Biochemist: The target is a winged helix-turn-helix domain-containing protein, with this sequence: MNQKQTQCKQIVDYIRNKGCITSLEAYQNLKVTQLAARITDLEGRGFVFAKPKYKVGNCKNPVAHYSIAKSGIEP

The starting nanobody, numbered sequentially along its chain, is: EVKLVESGGGLVQPGGSLRLSCAASGRDYDYIFMGWYRQTPGKQRDLVAGIDINGGTGYGDSVKGRFTISRDNTKNTVYLQMNSLKPEDTAVYYCAALARSRRTGERDYYWGQGTQVTVSS

Co-folded model of the target and the binder:
């Protein structure tokens, strides 16, 4: 597997274990710096992601939370 | 606008074969992913087979070795050859595509209306 494929597999496994993933979790836990690009790669393999919901309130830094709505071709 | 039209479903005996077709009719779109999902009553749609823009394929575990997906990019059509059919393959089969507009670059998922496949003696 190339690095991008490996990162995509790590992201899918993480989401299946934890429920969702953020860019910070991808960086801290998987050393993946470009989560949005890997999500685009996974979409190209048929994965459908639920749109993340941002926390409401005084927080000014909304965080994308990605979860899998439907699986595609396994990385 | 993208429209997906499925065909080829029907009733077949166990051990038989069917070929599903799905034609995408939107102009000025790139079809990044095309595939087939199936659904039985009370359950979620599960991936049966998919093919990506580079021709890479993937299959659900229960259909590997029996089903083959292929794609004709000149017709924006995907095919599912279904061999050695079993009663548990009975489901509504949905064509799905991820399409990107050449005009705007916007990407969206599209689904067909579904075609019934029934495997019964």
């Amino acid at each position: 597997m190339n690095q991008k494929q490996t990162q995509c597999k790590q992201i899918v496994d993480y989401i299946r274990n934890k429920g969702c993933i953020t860019s910070l979790e991808a960086y801290q836990n998987l050393k993946v710096t470009q989560l949005a690009a890997r999500i685009t790669d996974l979409e190209g393999r048929g994965f459908v992601f639920a749109k993340p919901k941002y926390k409401v309130g005084n927080c000014k830094n909304p965080v994308a939370h990605y979860s899998i709505a439907k699986s595609g071709i396994e990385p | 606008e993208v429209k997906l039209v499925e065909s080829g479903g029907g009733l077949v005996q166990p051990g038989g074969s069917l070929r599903l077709s799905c034609a995408a009719s939107g102009r000025d779109y790139d079809y990044i992913f095309m595939g087939w999902y199936r659904q039985t009553p009370g359950k979620q749609r599960d991936l049966v087979a998919g093919i990506d823009i580079n021709g890479g394929t993937g299959y659900g575990d229960s259909v590997k070795g029996r089903f083959t997906i292929s794609r004709d990019n000149t017709k924006n059509t995907v095919y599912l050859q279904m061999n050695s059919l079993k009663p548990e393959d009975t489901a509504v089969y949905y064509c799905a595509a991820l399409a990107r507009s050449r005009r705007t670059g916007e990407r969206d998922y599209y689904w067909g209306q579904g075609t019934q496949v029934t495997v019964s003696s």

Structural biologist: The structures and all effects on binding are a prediction model's presumably reasonable guesses, not measurements.

Biochemist: What does D52G in CDR2 do?

Structural biologist: It is strongly disfavored by the calculation against the starting design, our template. The binder's Asp52 forms a salt bridge with the target's Arg45, while the glycine design has no reliable pose. Glycine offers neither charge nor a surface for packing, which probably leaves that arginine without a partner.

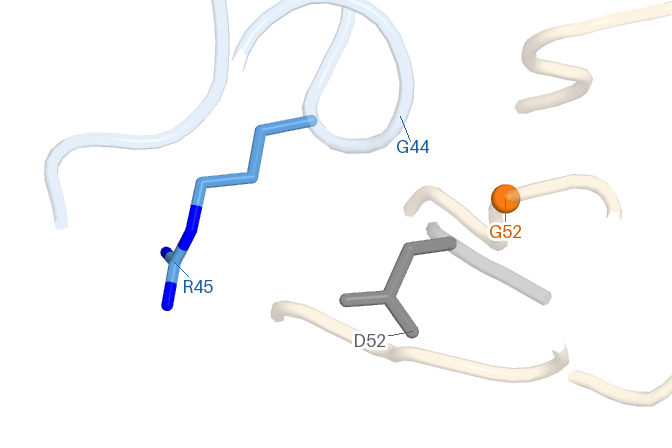
D52G beside target Gly44 and Arg45, with the old side chain gray, the new one orange and target residues blue. The close-ups each come from a single predicted structure, whose polar contacts are dashed; the text counts only contacts that most of the models share.

Biochemist: And F33V, in CDR1?

Structural biologist: That ranks far lower. The binder's Phe33 lies against target Arg45, Gly46 and Ile73, and with valine the nanobody cannot be placed with confidence. A short, branched side chain presumably cannot span the surface that the ring covers.

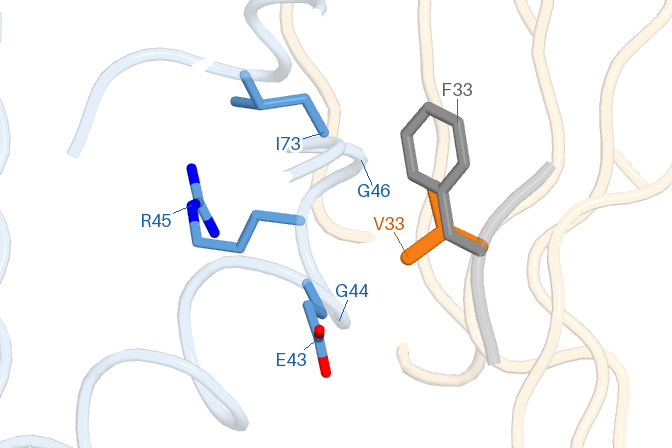
F33V laid onto the template's pose, near target Arg45, Gly46 and Ile73.

Biochemist: How does D52N/I53S fare?

Structural biologist: It is expected to be a much weaker binder, with an uncertain pose. Asparagine keeps roughly the shape of Asp52 but lacks the charge that pairs with target Arg45. Its CDR2 neighbor Ile53 has no consistent target contact, so the lost charge is the likelier cause, though this design cannot separate the two.

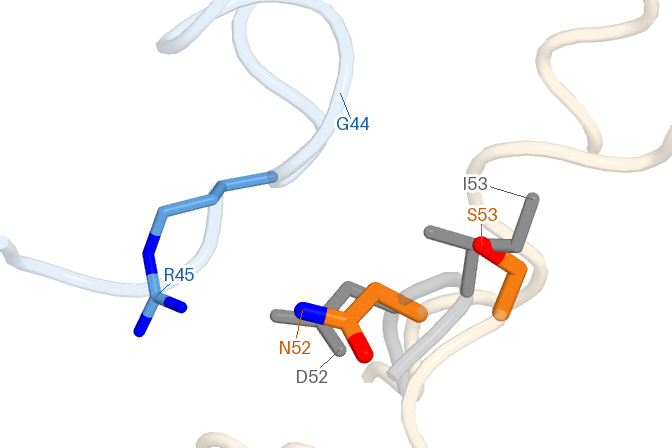
D52N/I53S overlaid on the template's pose, beside target Gly44 and Arg45.

Biochemist: What about G50P?

Structural biologist: It is predicted to be very harmful. Gly50 in CDR2 only grazes target Ile73, yet no dependable pose emerges with proline. That faint contact hardly explains the result; proline may crowd the site or distort the binder's backbone.

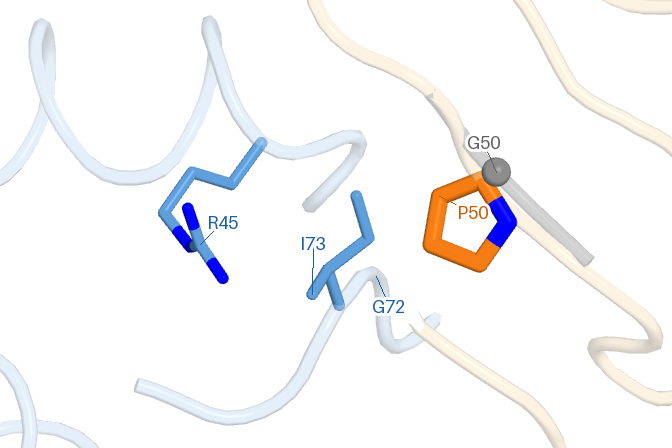
G50P on the template's pose, with target Arg45, Gly72 and Ile73.

Biochemist: What happens with F33W/Y109F?

Structural biologist: The pair ranks far below the template. Tyr109 in CDR3 rests against target Glu43, Phe47 and Val48 and hydrogen-bonds to the Phe47 backbone. Phenylalanine lacks its hydroxyl, while tryptophan at binder position 33 may be too bulky for the patch around target Gly46. The new pose is unreliable, and either substitution could be responsible.

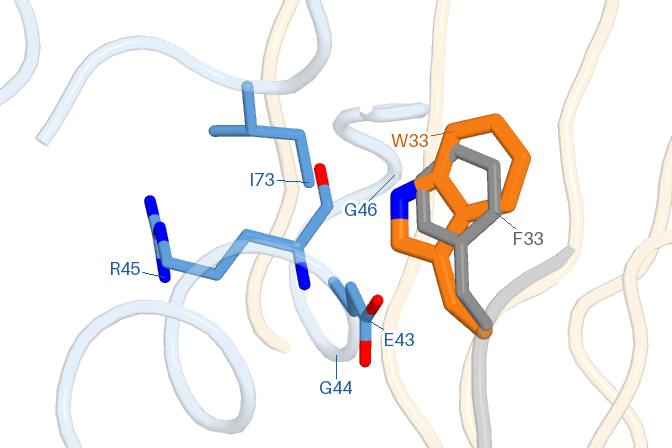
F33W laid onto the template's pose, near target Arg45, Gly46 and Ile73.

Biochemist: And F33H/L98M?

Structural biologist: The calculation heavily disfavors it and finds no convincing pose. Histidine puts a smaller, more polar ring in place of the binder's Phe33, and methionine puts a more flexible chain where CDR3's Leu98 meets target Glu43. Either might loosen the packing.

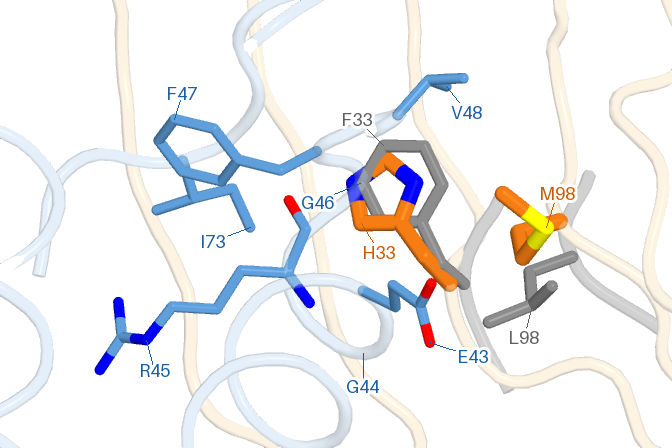
F33H/L98M with target Glu43, Arg45, Gly46 and Ile73.

Biochemist: What does Y109R do?

Structural biologist: It ranks higher and becomes the template. The binder's Arg109 keeps the contact with target Val48 but gives up tyrosine's contacts with Glu43 and Phe47, including the hydrogen bond. The salt bridge from binder Asp52 to target Arg45 also disappears. These losses do not explain the gain, although a positive charge near target Glu43 could help.

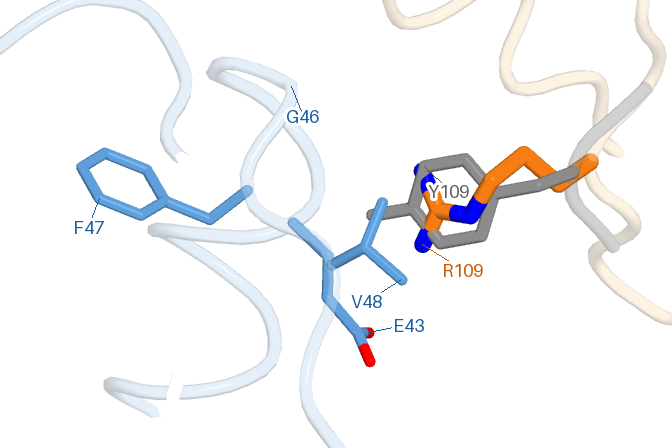
Y109R beside target Glu43, Phe47 and Val48.

Biochemist: How about I32Y on that template?

Structural biologist: A much weaker binder is expected. Ile32 in CDR1 sits against target Gly44, whereas tyrosine only brushes it, and the binder's framework Tyr37 loses its hydrogen bond to the backbone of target Ser71. The larger ring may fit poorly against the helix and nudge the rest of the interface.

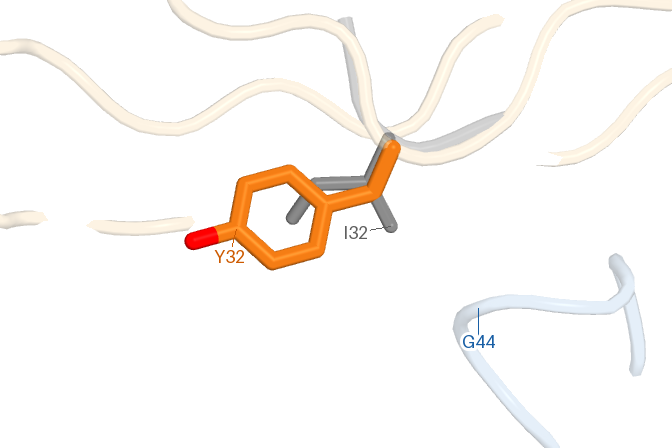
I32Y beside target Gly44.

Biochemist: And R109A?

Structural biologist: It ranks far lower. The binder's Arg109 reaches target Val48, and trimming it to alanine leaves no trustworthy pose. Since both tyrosine and arginine make that contact, the position seems to need a side chain with some reach.

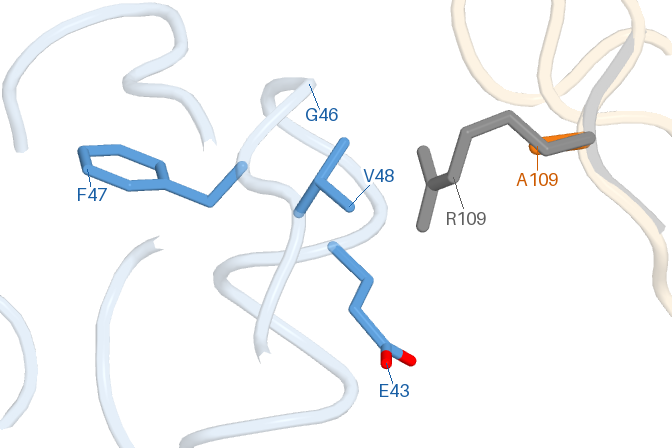
R109A overlaid on the template's pose, near target Glu43, Phe47 and Val48.

Biochemist: What comes of F33H/G50P?

Structural biologist: Together they are predicted to be very harmful, and the binder's placement is uncertain. The design alters both the ring covering target Arg45, Gly46 and Ile73 and the glycine beside Ile73. G50P alone is strongly disfavored in the starting design, so this says little about histidine itself.

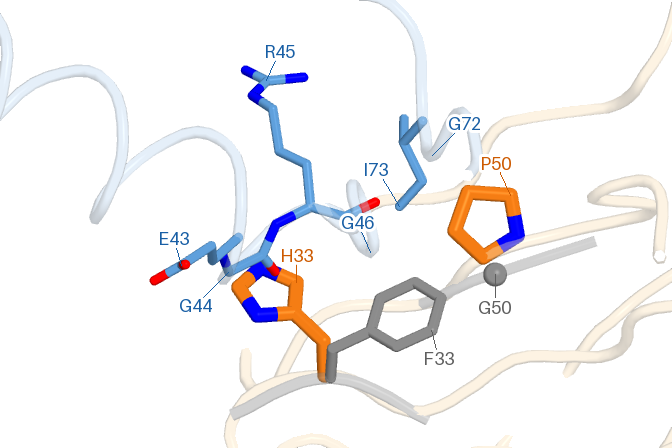
F33H/G50P on the template's pose, with target Arg45, Gly46, Gly72 and Ile73.

Biochemist: What about G58Y/R109I?

Structural biologist: That ranks lower, and the nanobody docks differently. Gly58 in CDR2 skims target Ile73, but Tyr58 lies against target Ala50. Binder position 109 moves from target Val48 to Lys18 and Gly19. The new contacts belong to another binding arrangement, and neither substitution can be singled out as its cause.

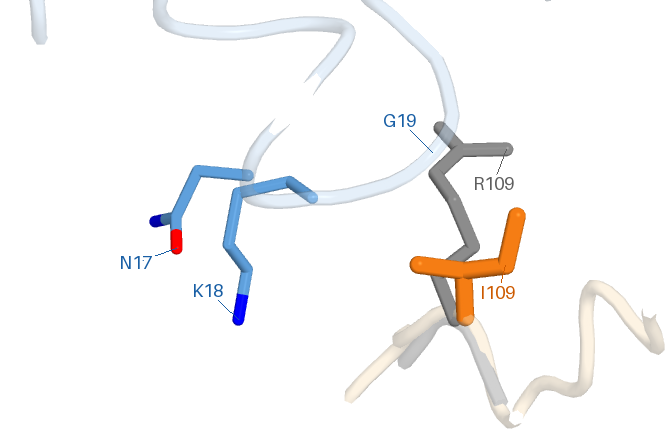
R109I near target Asn17, Lys18 and Gly19, with the old binder laid onto the new pose.

Biochemist: And I32H/T57W?

Structural biologist: It is strongly disfavored, with no reliable pose. Histidine replaces the binder's aliphatic contact with target Gly44, and tryptophan adds bulk where CDR2's Thr57 scarcely reaches target Ile73. A ring at position 32 may be the trouble, as with I32Y, but the tryptophan could also contribute.

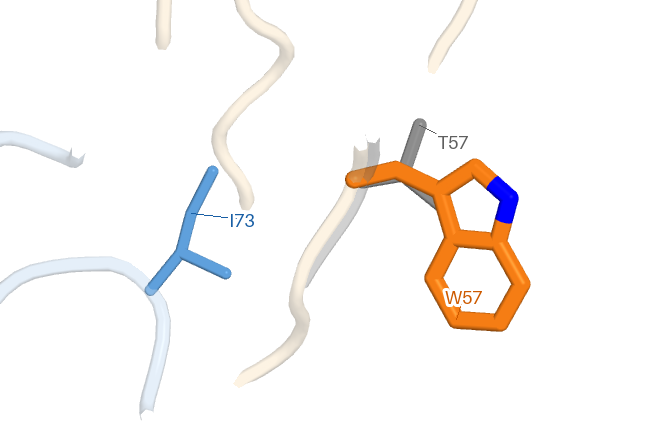
T57W laid onto the template's pose, beside target Ile73.

Biochemist: How does I51F/T57L compare?

Structural biologist: It is expected to be a weaker binder. Both CDR2 positions only graze target Ile73, before and after. Elsewhere, binder Leu47 gains packing with target Ile73, binder Asp52 with target Arg45, and binder Ile53 forms a backbone-to-backbone hydrogen bond with target Gly44. However, the binder's Ile32 loses its packing on Gly44. That loss may matter, and added contacts evidently do not guarantee a higher rank.

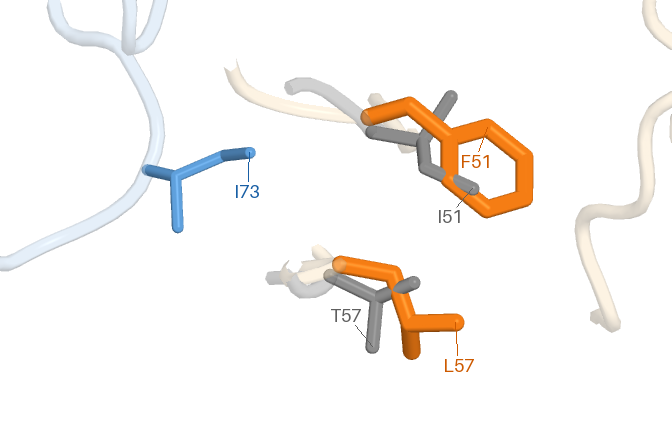
I51F/T57L beside target Ile73.

Biochemist: What does R107D/R109F do?

Structural biologist: It ranks far lower and cannot be placed confidently. Arg107 in CDR3 hydrogen-bonds to the backbone of target Thr40 and forms a salt bridge with target Glu43. Aspartate is shorter and would probably repel that glutamate. Phenylalanine at 109 removes another positive charge nearby, so the blame may be shared.

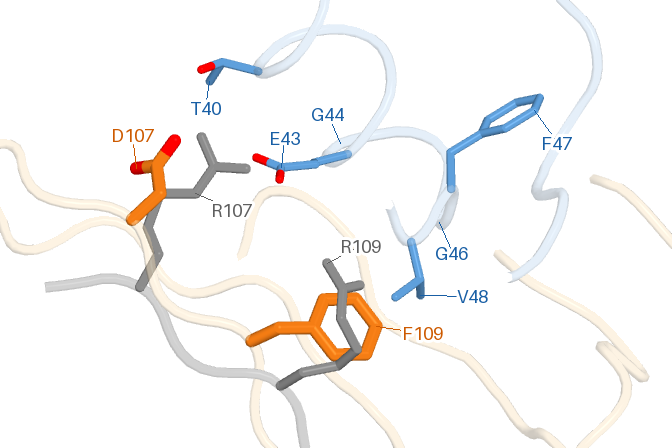
R107D/R109F with target Thr40, Glu43, Phe47 and Val48.

Biochemist: And D52N/R109Y?

Structural biologist: The calculation strongly disfavors it. In the template, binder Asp52 only brushes target Gly44 and Ile73, while Arg109 meets target Val48. Restoring tyrosine recreates the starting design with D52N as its sole substitution. The start has a defined pose and this design does not, suggesting that aspartate's charge matters in the Tyr109 setting, where it pairs with target Arg45.

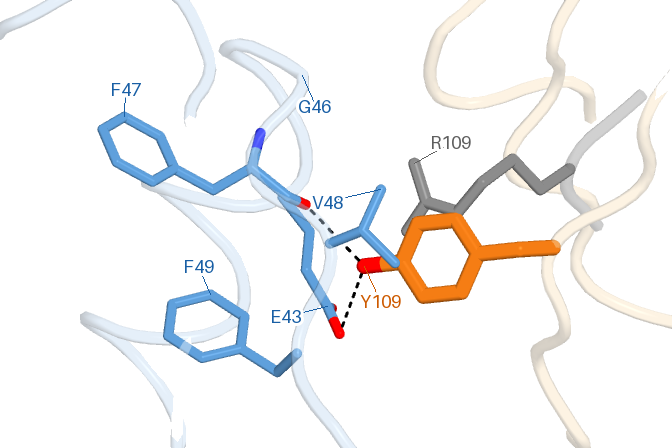
R109Y beside target Glu43, Phe47 and Val48.

Biochemist: What about D52L/G56L?

Structural biologist: It is expected to be a stronger binder and becomes the template. Both CDR2 positions go from glancing contacts to packing: Leu52 against target Arg45 and Ile73, and Leu56 against Ile73. The binder's Leu98 also shifts from target Glu43 to Gly44. The leucines plausibly cover a nonpolar patch formed by the isoleucine and the arginine's hydrocarbon stem, though neither can take the credit alone.

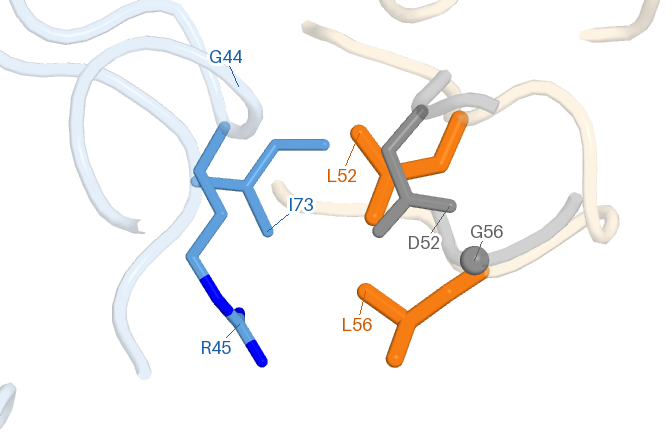
D52L/G56L with target Gly44, Arg45 and Ile73.

Biochemist: How does F33Y/L56Y fare?

Structural biologist: It is predicted to be very harmful, leaving no dependable pose. Tyrosine adds a hydroxyl to the binder's ring at target Arg45, Gly46 and Ile73, and another tyrosine replaces the leucine against Ile73. Burying a polar group or crowding that patch could each account for it.

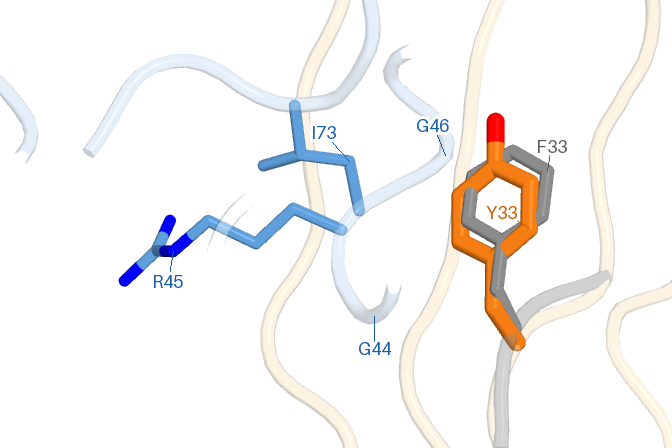
F33Y overlaid on the template's pose, near target Arg45, Gly46 and Ile73.

Biochemist: Which design is best overall?

Structural biologist: The one carrying D52L/G56L/Y109R. It ranks far higher than the start, and its predicted interface is moderately confident. Its sequence is: EVKLVESGGGLVQPGGSLRLSCAASGRDYDYIFMGWYRQTPGKQRDLVAGILINGLTGYGDSVKGRFTISRDNTKNTVYLQMNSLKPEDTAVYYCAALARSRRTGERDRYWGQGTQVTVSS

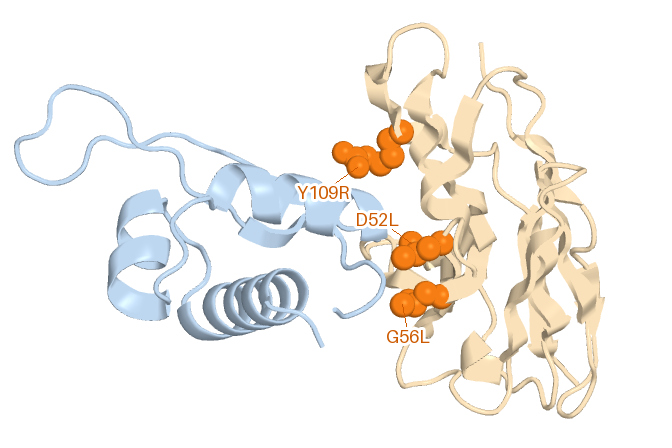
The final complex, with the target pale blue, the binder pale orange and the side chains of D52L/G56L/Y109R as orange spheres.

Biochemist: So what does this target want from a binder?

Structural biologist: The predictions favor nonpolar cover over target Arg45, Gly46 and Ile73, supplied by binder Phe33 together with Leu52 and Leu56. Aliphatic Ile32 and Leu98 sit against target Gly44. In CDR3, the favored design keeps Arg107 for target Glu43 and the Thr40 backbone, and has a long side chain at 109 for target Val48, with arginine ranking above tyrosine.

The binder's framework also contributes, although no substitution tests it. Tyr37 hydrogen-bonds to the backbones of target Gly46 and Ser71, and joins the binder's own Arg45 and Trp111 around target Lys70, while binder Leu47 lies against target Gly72.

As single substitutions, the predictions disfavor tyrosine at binder position 32, valine at 33, proline at 50 and alanine at 109, as well as glycine or asparagine at 52 alongside Tyr109. Other rings at 33 and a negative charge at 107 also look risky, but that evidence comes only from paired substitutions.